Amino acid replacements in a minibinder against a Knr4/Smi1-like protein

The target was a bacterial Knr4/Smi1-like domain-containing protein, possibly a single domain of a longer chain. Its binding site spanned strands, loops and the side of a helix, mixing aromatic residues and glycines with many acidic side chains.

Target sequence: MKLQNEEIKMDVTNKDKKMNLFKDSKLLYEGRESQLSEEEIRQLLGINCDKINNFIQLYLIYDGIFFPKQAMMFRHTFYTITKGDWDKIEIGFFLKFDDIIKTRKLQIENNTGLDYFTQTHIPFADDGFGNDIWIEISTGVIKVFYHEYSIEEGLITVAPNFDDFCSSLENWTLK

The starting binder had 65 residues, forming two helices joined by a loop: MTRAERLARKLSYQAVSIQKARDFAADHRASGDAREAALDQVERYFDRYRDVLGQYRRALEEERR

Folding the sequences together gives this model.
Amino acid sequence: MKLQNEEIKMDVTNKDKKMNLFKDSKLLYEGRESQLSEEEIRQLLGINCDKINNFIQLYLIYDGIFFPKQAMMFRHTFYTITKGDWDKIEIGFFLKFDDIIKTRKLQIENNTGLDYFTQTHIPFADDGFGNDIWIEISTGVIKVFYHEYSIEEGLITVAPNFDDFCSSLENWTLK
Amino acid sequence: MTRAERLARKLSYQAVSIQKARDFAADHRASGDAREAALDQVERYFDRYRDVLGQYRRALEEERR
Repeated sequence: MKLQNEEIKMDVTNKDKKMNLFKDSKLLYEGRESQLSEEEIRQLLGINCDKINNFIQLYLIYDGIFFPKQAMMFRHTFYTITKGDWDKIEIGFFLKFDDIIKTRKLQIENNTGLDYFTQTHIPFADDGFGNDIWIEISTGVIKVFYHEYSIEEGLITVAPNFDDFCSSLENWTLK
Repeated sequence: MTRAERLARKLSYQAVSIQKARDFAADHRASGDAREAALDQVERYFDRYRDVLGQYRRALEEERR
């Protein structure tokens, strides 16, 4: 009997855990089957730590996720947020991997001085109002970038990590 | 930034969101139900874009007095 068999079993068990990342059993989503390797994800996104392994595991299973009824979270779930007068963040979809790459390129091309931000964060979701949701590589902290504003004013922390963010998602109520 | 400049920037980013939503609708790996829902989302995103474009036009008028 080899110790490697236990590691292989744990990898299969982790796949089952990834399938339960969205806590609300009523949340509707459809994931695109991933053809990515962990090496591709780490190398192309510049992930050099283990703080966002659950994010990587999701993209090993799904390369983009669509929410047919839209997803949402309440802005104040984890933090007091004073900017704006709305209480919800819409999430229309998690980006396809190639759209992550394109979004980073666009961010650098359109914004002098944001290279460090863009290299230390990954844009993984879109709110349907022209804003994107980013994960910080070194911490797993989830932030929304409201592009009408400067990075100092428009970058708002909304969740402490990827698991908490995903667990907070519900179907959007259109009213 | 002025209000008009903020709105122009918002429109630019909304256009990218519309493109991403269209790409989901065109994806070969999407189910038929997901594709139809993605097309509905594209229509909603265009409606939002049109609303912001109206705001942008008004902001430009206000700047010109």

All structures and binding effects described here were predicted by computation, and none is an experimental finding. Each mutant was made from the running best, initially the starting binder, and compared with it.

The first mutant combined K20R in helix 1 with A30Y in the loop and was predicted to bind better. Lys20 had formed a hydrogen bond to target Thr103 and a salt bridge to target Asp126. Arginine, whose broad guanidinium group can serve several partners, kept both and added a bridge to Asp132. Ala30 had only grazed target Glu30, whereas tyrosine lay along Glu30, Gly31 and Arg32 and hydrogen-bonded to the backbone of Asp63 and Gly64. Either replacement could have supplied the gain, and both entered the running best.

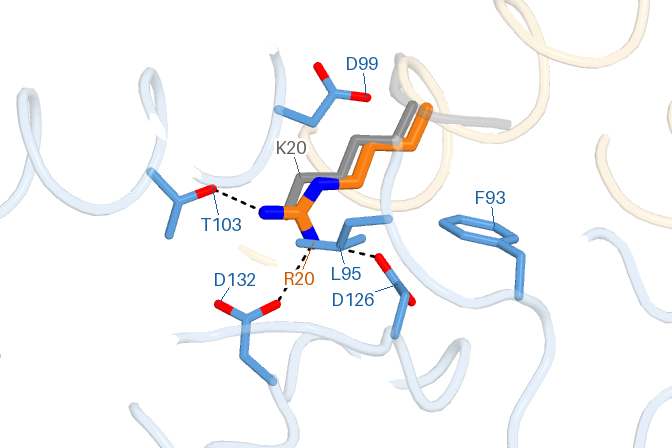
K20R near target Thr103, Asp126 and Asp132, with the old side chain gray, the new one orange and target residues blue. In every panel, a dashed line is a polar contact in that particular model; a bond that most other predictions lack is treated as absent in the text.

A26G in helix 1 and R29E in the loop were together predicted to be neutral. Position 26 had no lasting target contact with either residue. Arg29 had rested against target Arg32, and glutamate, despite its complementary charge, formed no salt bridge there and merely brushed target Glu30. The running best was unchanged.

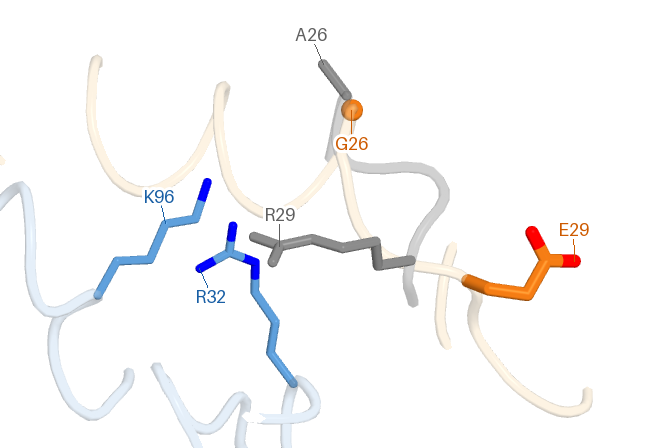
R29E and A26G, shown with target Arg32 and Lys96.

With R9S in helix 1 and Y30Q in the loop, predicted affinity fell, and the pair was discarded. Arg9 had hydrogen-bonded to the backbone of target His147 and packed against Glu148, but serine hardly reached His147. Glutamine lost the tyrosine's close packing and its bonds to the target backbone. Both replacements thinned the interface, so either might have been responsible.

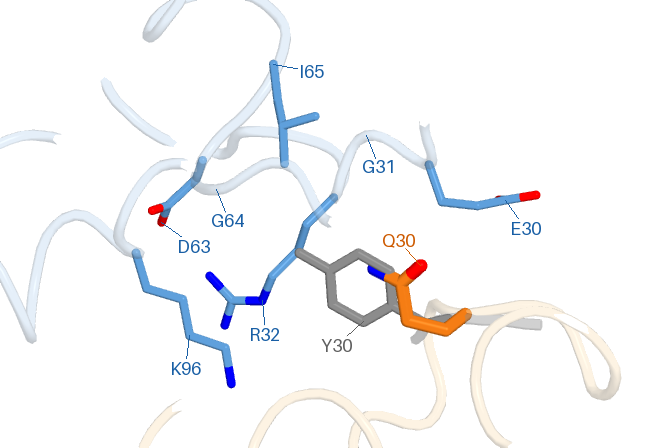
Y30Q beside target Glu30, Gly31, Arg32, Asp63 and Gly64.

The mutant carrying Q14K in helix 1 and A34P in helix 2 underperformed in silico and was dropped. Lys14 kept the glutamine's contact with target Phe129 and added a hydrogen bond to its backbone, while binder Lys10 lost its own bond there. Pro34 sat closer to target Glu30 than alanine had. Crowded positive charges or a backbone constrained by proline may have cost something, but the contacts gave no clear explanation.

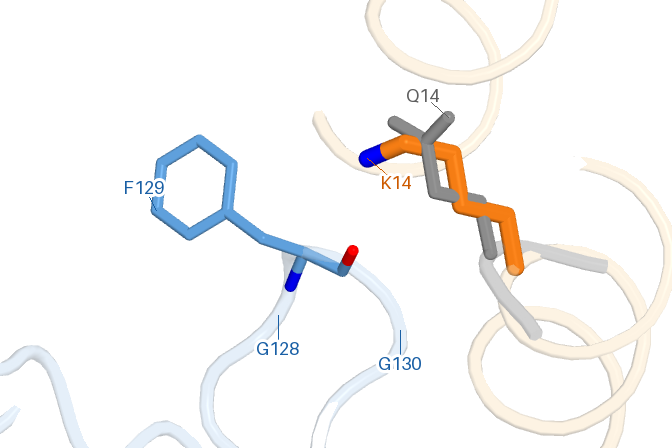
Q14K next to target Gly128, Phe129 and Gly130.

R6Y and F24Y, both in helix 1, were jointly predicted to be deleterious and were not kept. Arg6 had packed against target Glu148 and Tyr149, whereas tyrosine lay against His147 and Glu148 and bonded to the latter's backbone. Tyr24 preserved the phenylalanine's packing on target Ile65, Phe66, Phe93 and Lys96 and added hydrogen bonds to the target backbone. Removing a positive charge near Glu148 may have outweighed these additions.

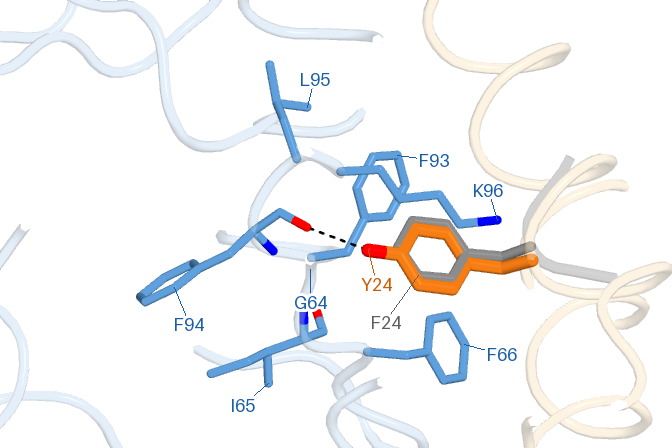
F24Y among target Ile65, Phe66, Phe93, Phe94 and Lys96.

Predicted affinity fell when A37W and Q41I were introduced into helix 2, and neither was retained. Tryptophan met the same target residues as alanine, Phe66 and Pro68, so its bulk found no new partner. Gln41 had packed against target Phe66 and Phe93, while isoleucine exchanged Phe93 for Gln70. A nonpolar side chain may have been a poor neighbor for that amide.

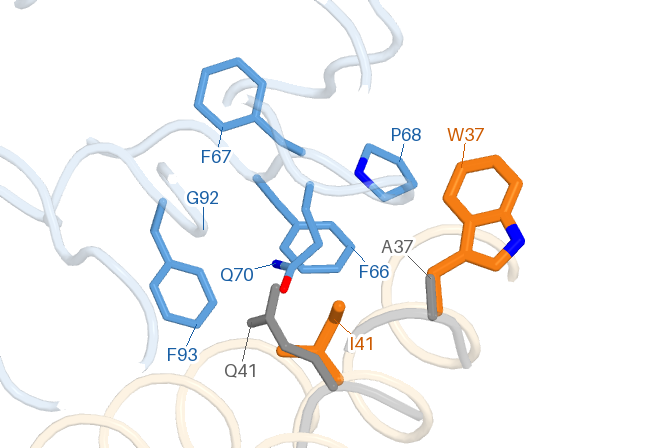
Q41I and A37W near target Phe66, Pro68, Gln70 and Phe93.

A mutant with Y13E in helix 1 and Y45A in helix 2 was predicted to bind worse and was set aside. Like the tyrosine, Glu13 touched target Gly130 and His147. It also hydrogen-bonded to Gln107, but brought a negative charge close to Asp132. Alanine gave up most of the contact between Tyr45 and target Gly128. Charge repulsion and the loss of aromatic surface were both plausible causes.

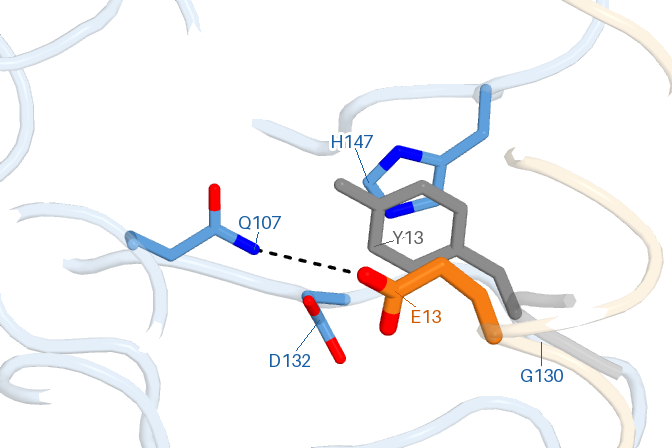
Y13E with target Gln107, Gly130, Asp132 and His147.

The helix 2 pair A37L and Q41R was predicted to be neutral, leaving the running best in place. Leucine covered target Phe66 and Pro68, as alanine had. Arginine left target Phe93, packed against Gln70 and hydrogen-bonded to the backbone of Phe67, Pro68 and Gly92. Such bonds may only have repaid the cost of ordering a long side chain and stripping it of water.

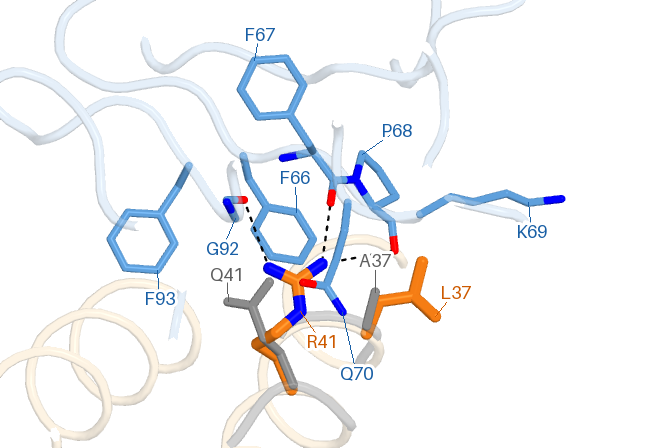
Q41R and A37L beside target Phe66, Phe67, Pro68, Gln70 and Gly92.

Y13W in helix 1 with Q41S in helix 2 outperformed the running best in silico and replaced it. Tryptophan kept the tyrosine's contacts with target Gly130 and His147, and its larger ring system reached Thr103, Leu106 and Gln107 on the target helix. Serine traded the glutamine's packing on target Phe66 and Phe93 for a hydrogen bond to Gln70. Both changes looked well matched to their surroundings, though their contributions could not be separated.

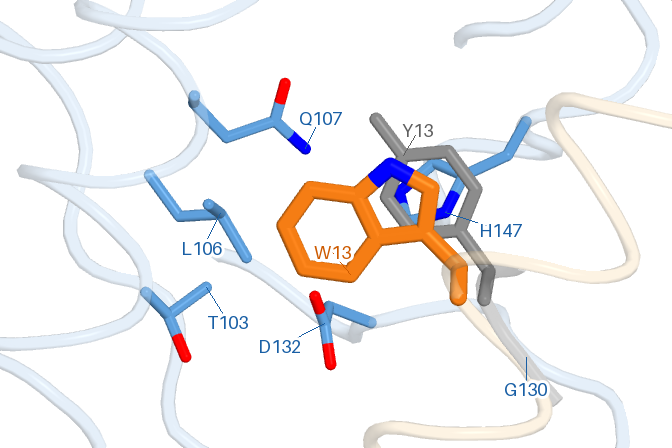
Y13W with target Thr103, Leu106, Gln107, Gly130 and His147.

Combining F24Y in helix 1 with A37L in helix 2 left predicted affinity about the same, and neither was adopted. Tyr24 gained a hydrogen bond to the backbone of target Phe94 but lost contact with Ile65, while Leu37 again found no partner beyond those of alanine. The result hinted that R6Y had caused the earlier decline with F24Y, although the background now differed.

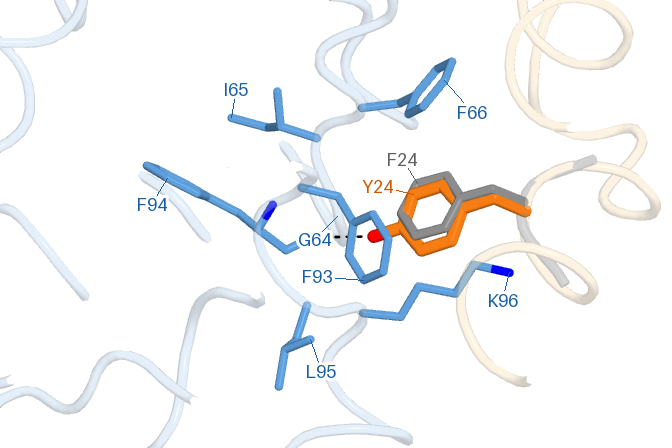
F24Y near target Ile65, Phe66, Phe93 and Phe94.

F24I alone, in helix 1, was predicted to be beneficial and became part of the running best. Isoleucine still packed against target Phe66 and Phe93 but released Ile65 and Lys96. Elsewhere, binder Ser17 gained contact with target Gly128 and a hydrogen bond to the backbone of Gly130. The smaller hydrophobic side chain may have let the helix settle more closely, an effect its own shorter reach would not have suggested.

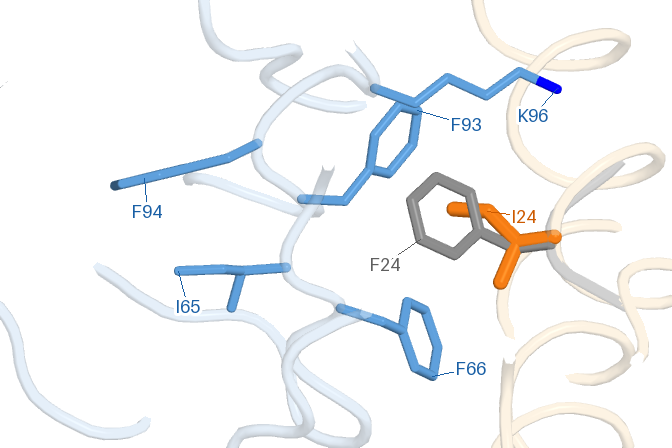
F24I with target Ile65, Phe66, Phe93 and Lys96.

R29E in the loop, paired with R64A in helix 2, was predicted to bind about as well as the running best and was not carried forward. Glutamate removed the like-charge pairing with target Arg32 but also lost the arginine's hydrogen bond to the Glu33 backbone, perhaps an even trade. Position 64 stayed away from the target.

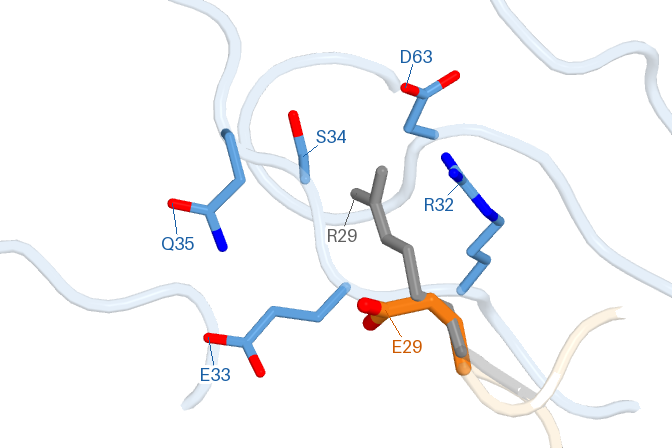
R29E beside target Arg32, Glu33 and Asp63.

M1R at the amino terminus and S41T in helix 2 produced no clear change in predicted affinity. Methionine had scarcely touched target Glu148, whereas arginine hydrogen-bonded to its backbone. Threonine kept the serine's bond to target Gln70 and added packing on Phe66. Binder Ser17 lost its contacts with target Gly128 and Gly130, possibly offsetting these gains, and the running best stood.

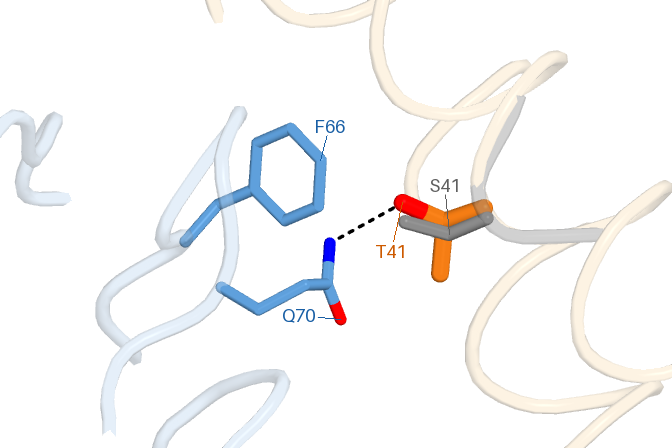
S41T next to target Phe66 and Gln70.

On its own, M1A was predicted to be neutral and was not kept. Alanine lost the methionine's faint contact with target Glu148, which suggested that the terminal side chain contributed little.

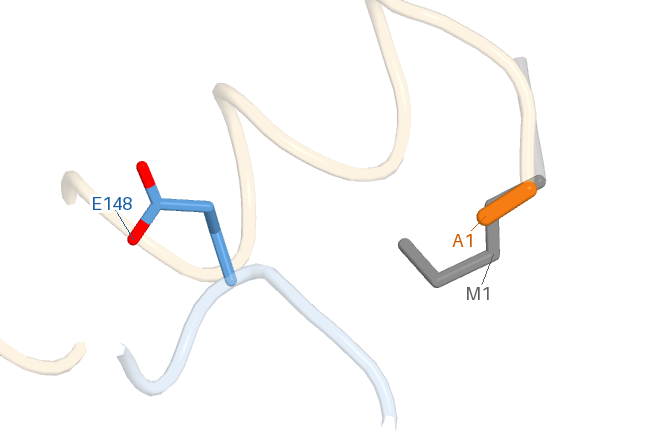
M1A near target Glu148.

The mutant with M1H at the terminus and R9V in helix 1 matched the running best in silico without displacing it. His1 made no stable target contact, and valine packed against target His147 and Glu148 as arginine had. Position 9 thus seemed not to need a positive charge, provided that packing was preserved.

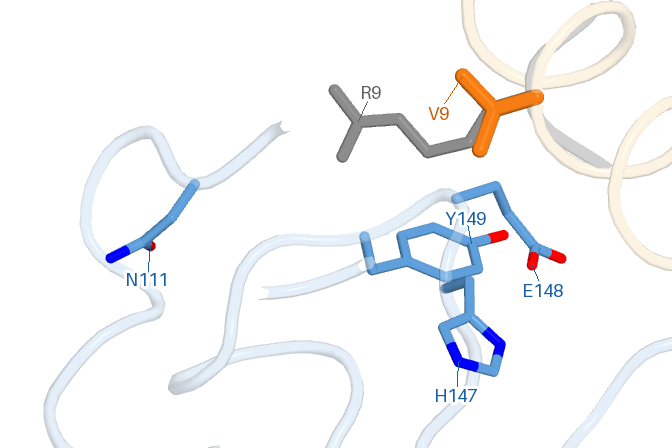
R9V beside target His147 and Glu148.

A34L and R48K, both in helix 2, were together predicted to be neutral and were left out. Leucine packed against target Glu30 and Phe66, which alanine had only skimmed. Lysine kept contact with target Phe129 but lost the arginine's salt bridge to Glu90 and hydrogen bond to the Gly128 backbone. Binder Arg44 took over the bridge, which may have cushioned the loss.

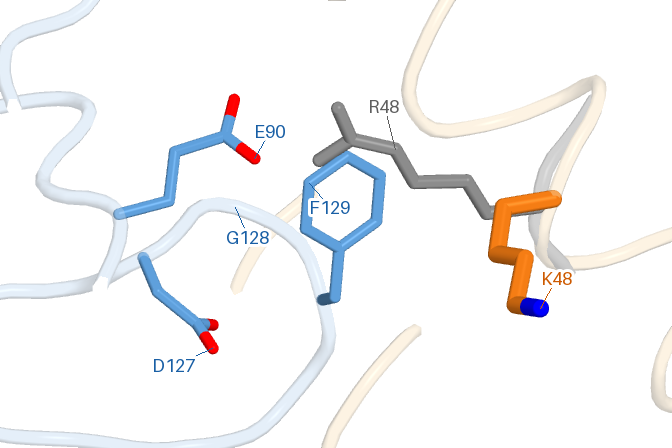
R48K with target Glu90, Gly128 and Phe129.

The best design overall carried Y13W, K20R, F24I, A30Y and Q41S. It was predicted to bind far better than the starting binder, with a confidently modelled interface.

Final sequence: MTRAERLARKLSWQAVSIQRARDIAADHRYSGDAREAALDSVERYFDRYRDVLGQYRRALEEERR

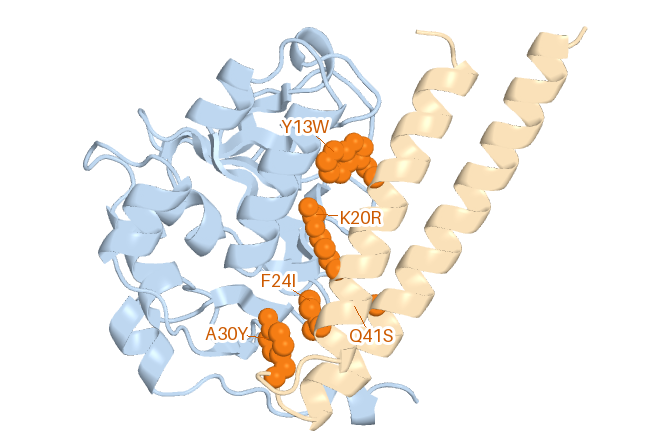
The final complex, with the target pale blue, the binder pale orange and side chains differing from the start as orange spheres.

For this target, the predictions favored an interface built around helix 1. It had a large aromatic residue at binder position 13 between target Leu106 and His147, arginine at 20 facing target Asp126 and Asp132, and a compact hydrophobic residue at 24 against target Phe66 and Phe93. They also favored tyrosine at 30 along the target strand bearing Glu30 and Arg32, and a small hydroxyl side chain at 41 beside target Gln70. Of these choices, only isoleucine at 24 was tested alone. Binder Lys10, Ser17 and Arg48 supplied further polar contacts with target Glu148, Asp126 and Glu90, respectively, while positions 1, 26, 29 and 64 appeared tolerant.

The predictions argued against an acidic residue at 13 and bulky hydrophobic residues at 37 and 41 together. They also cautioned against losing the tyrosines at 30 and 45, serine at 9, tyrosine at 6, and lysine at 14 with proline at 34, although all these warnings came from paired replacements. Added hydrogen bonds alone were no reliable sign of higher predicted affinity.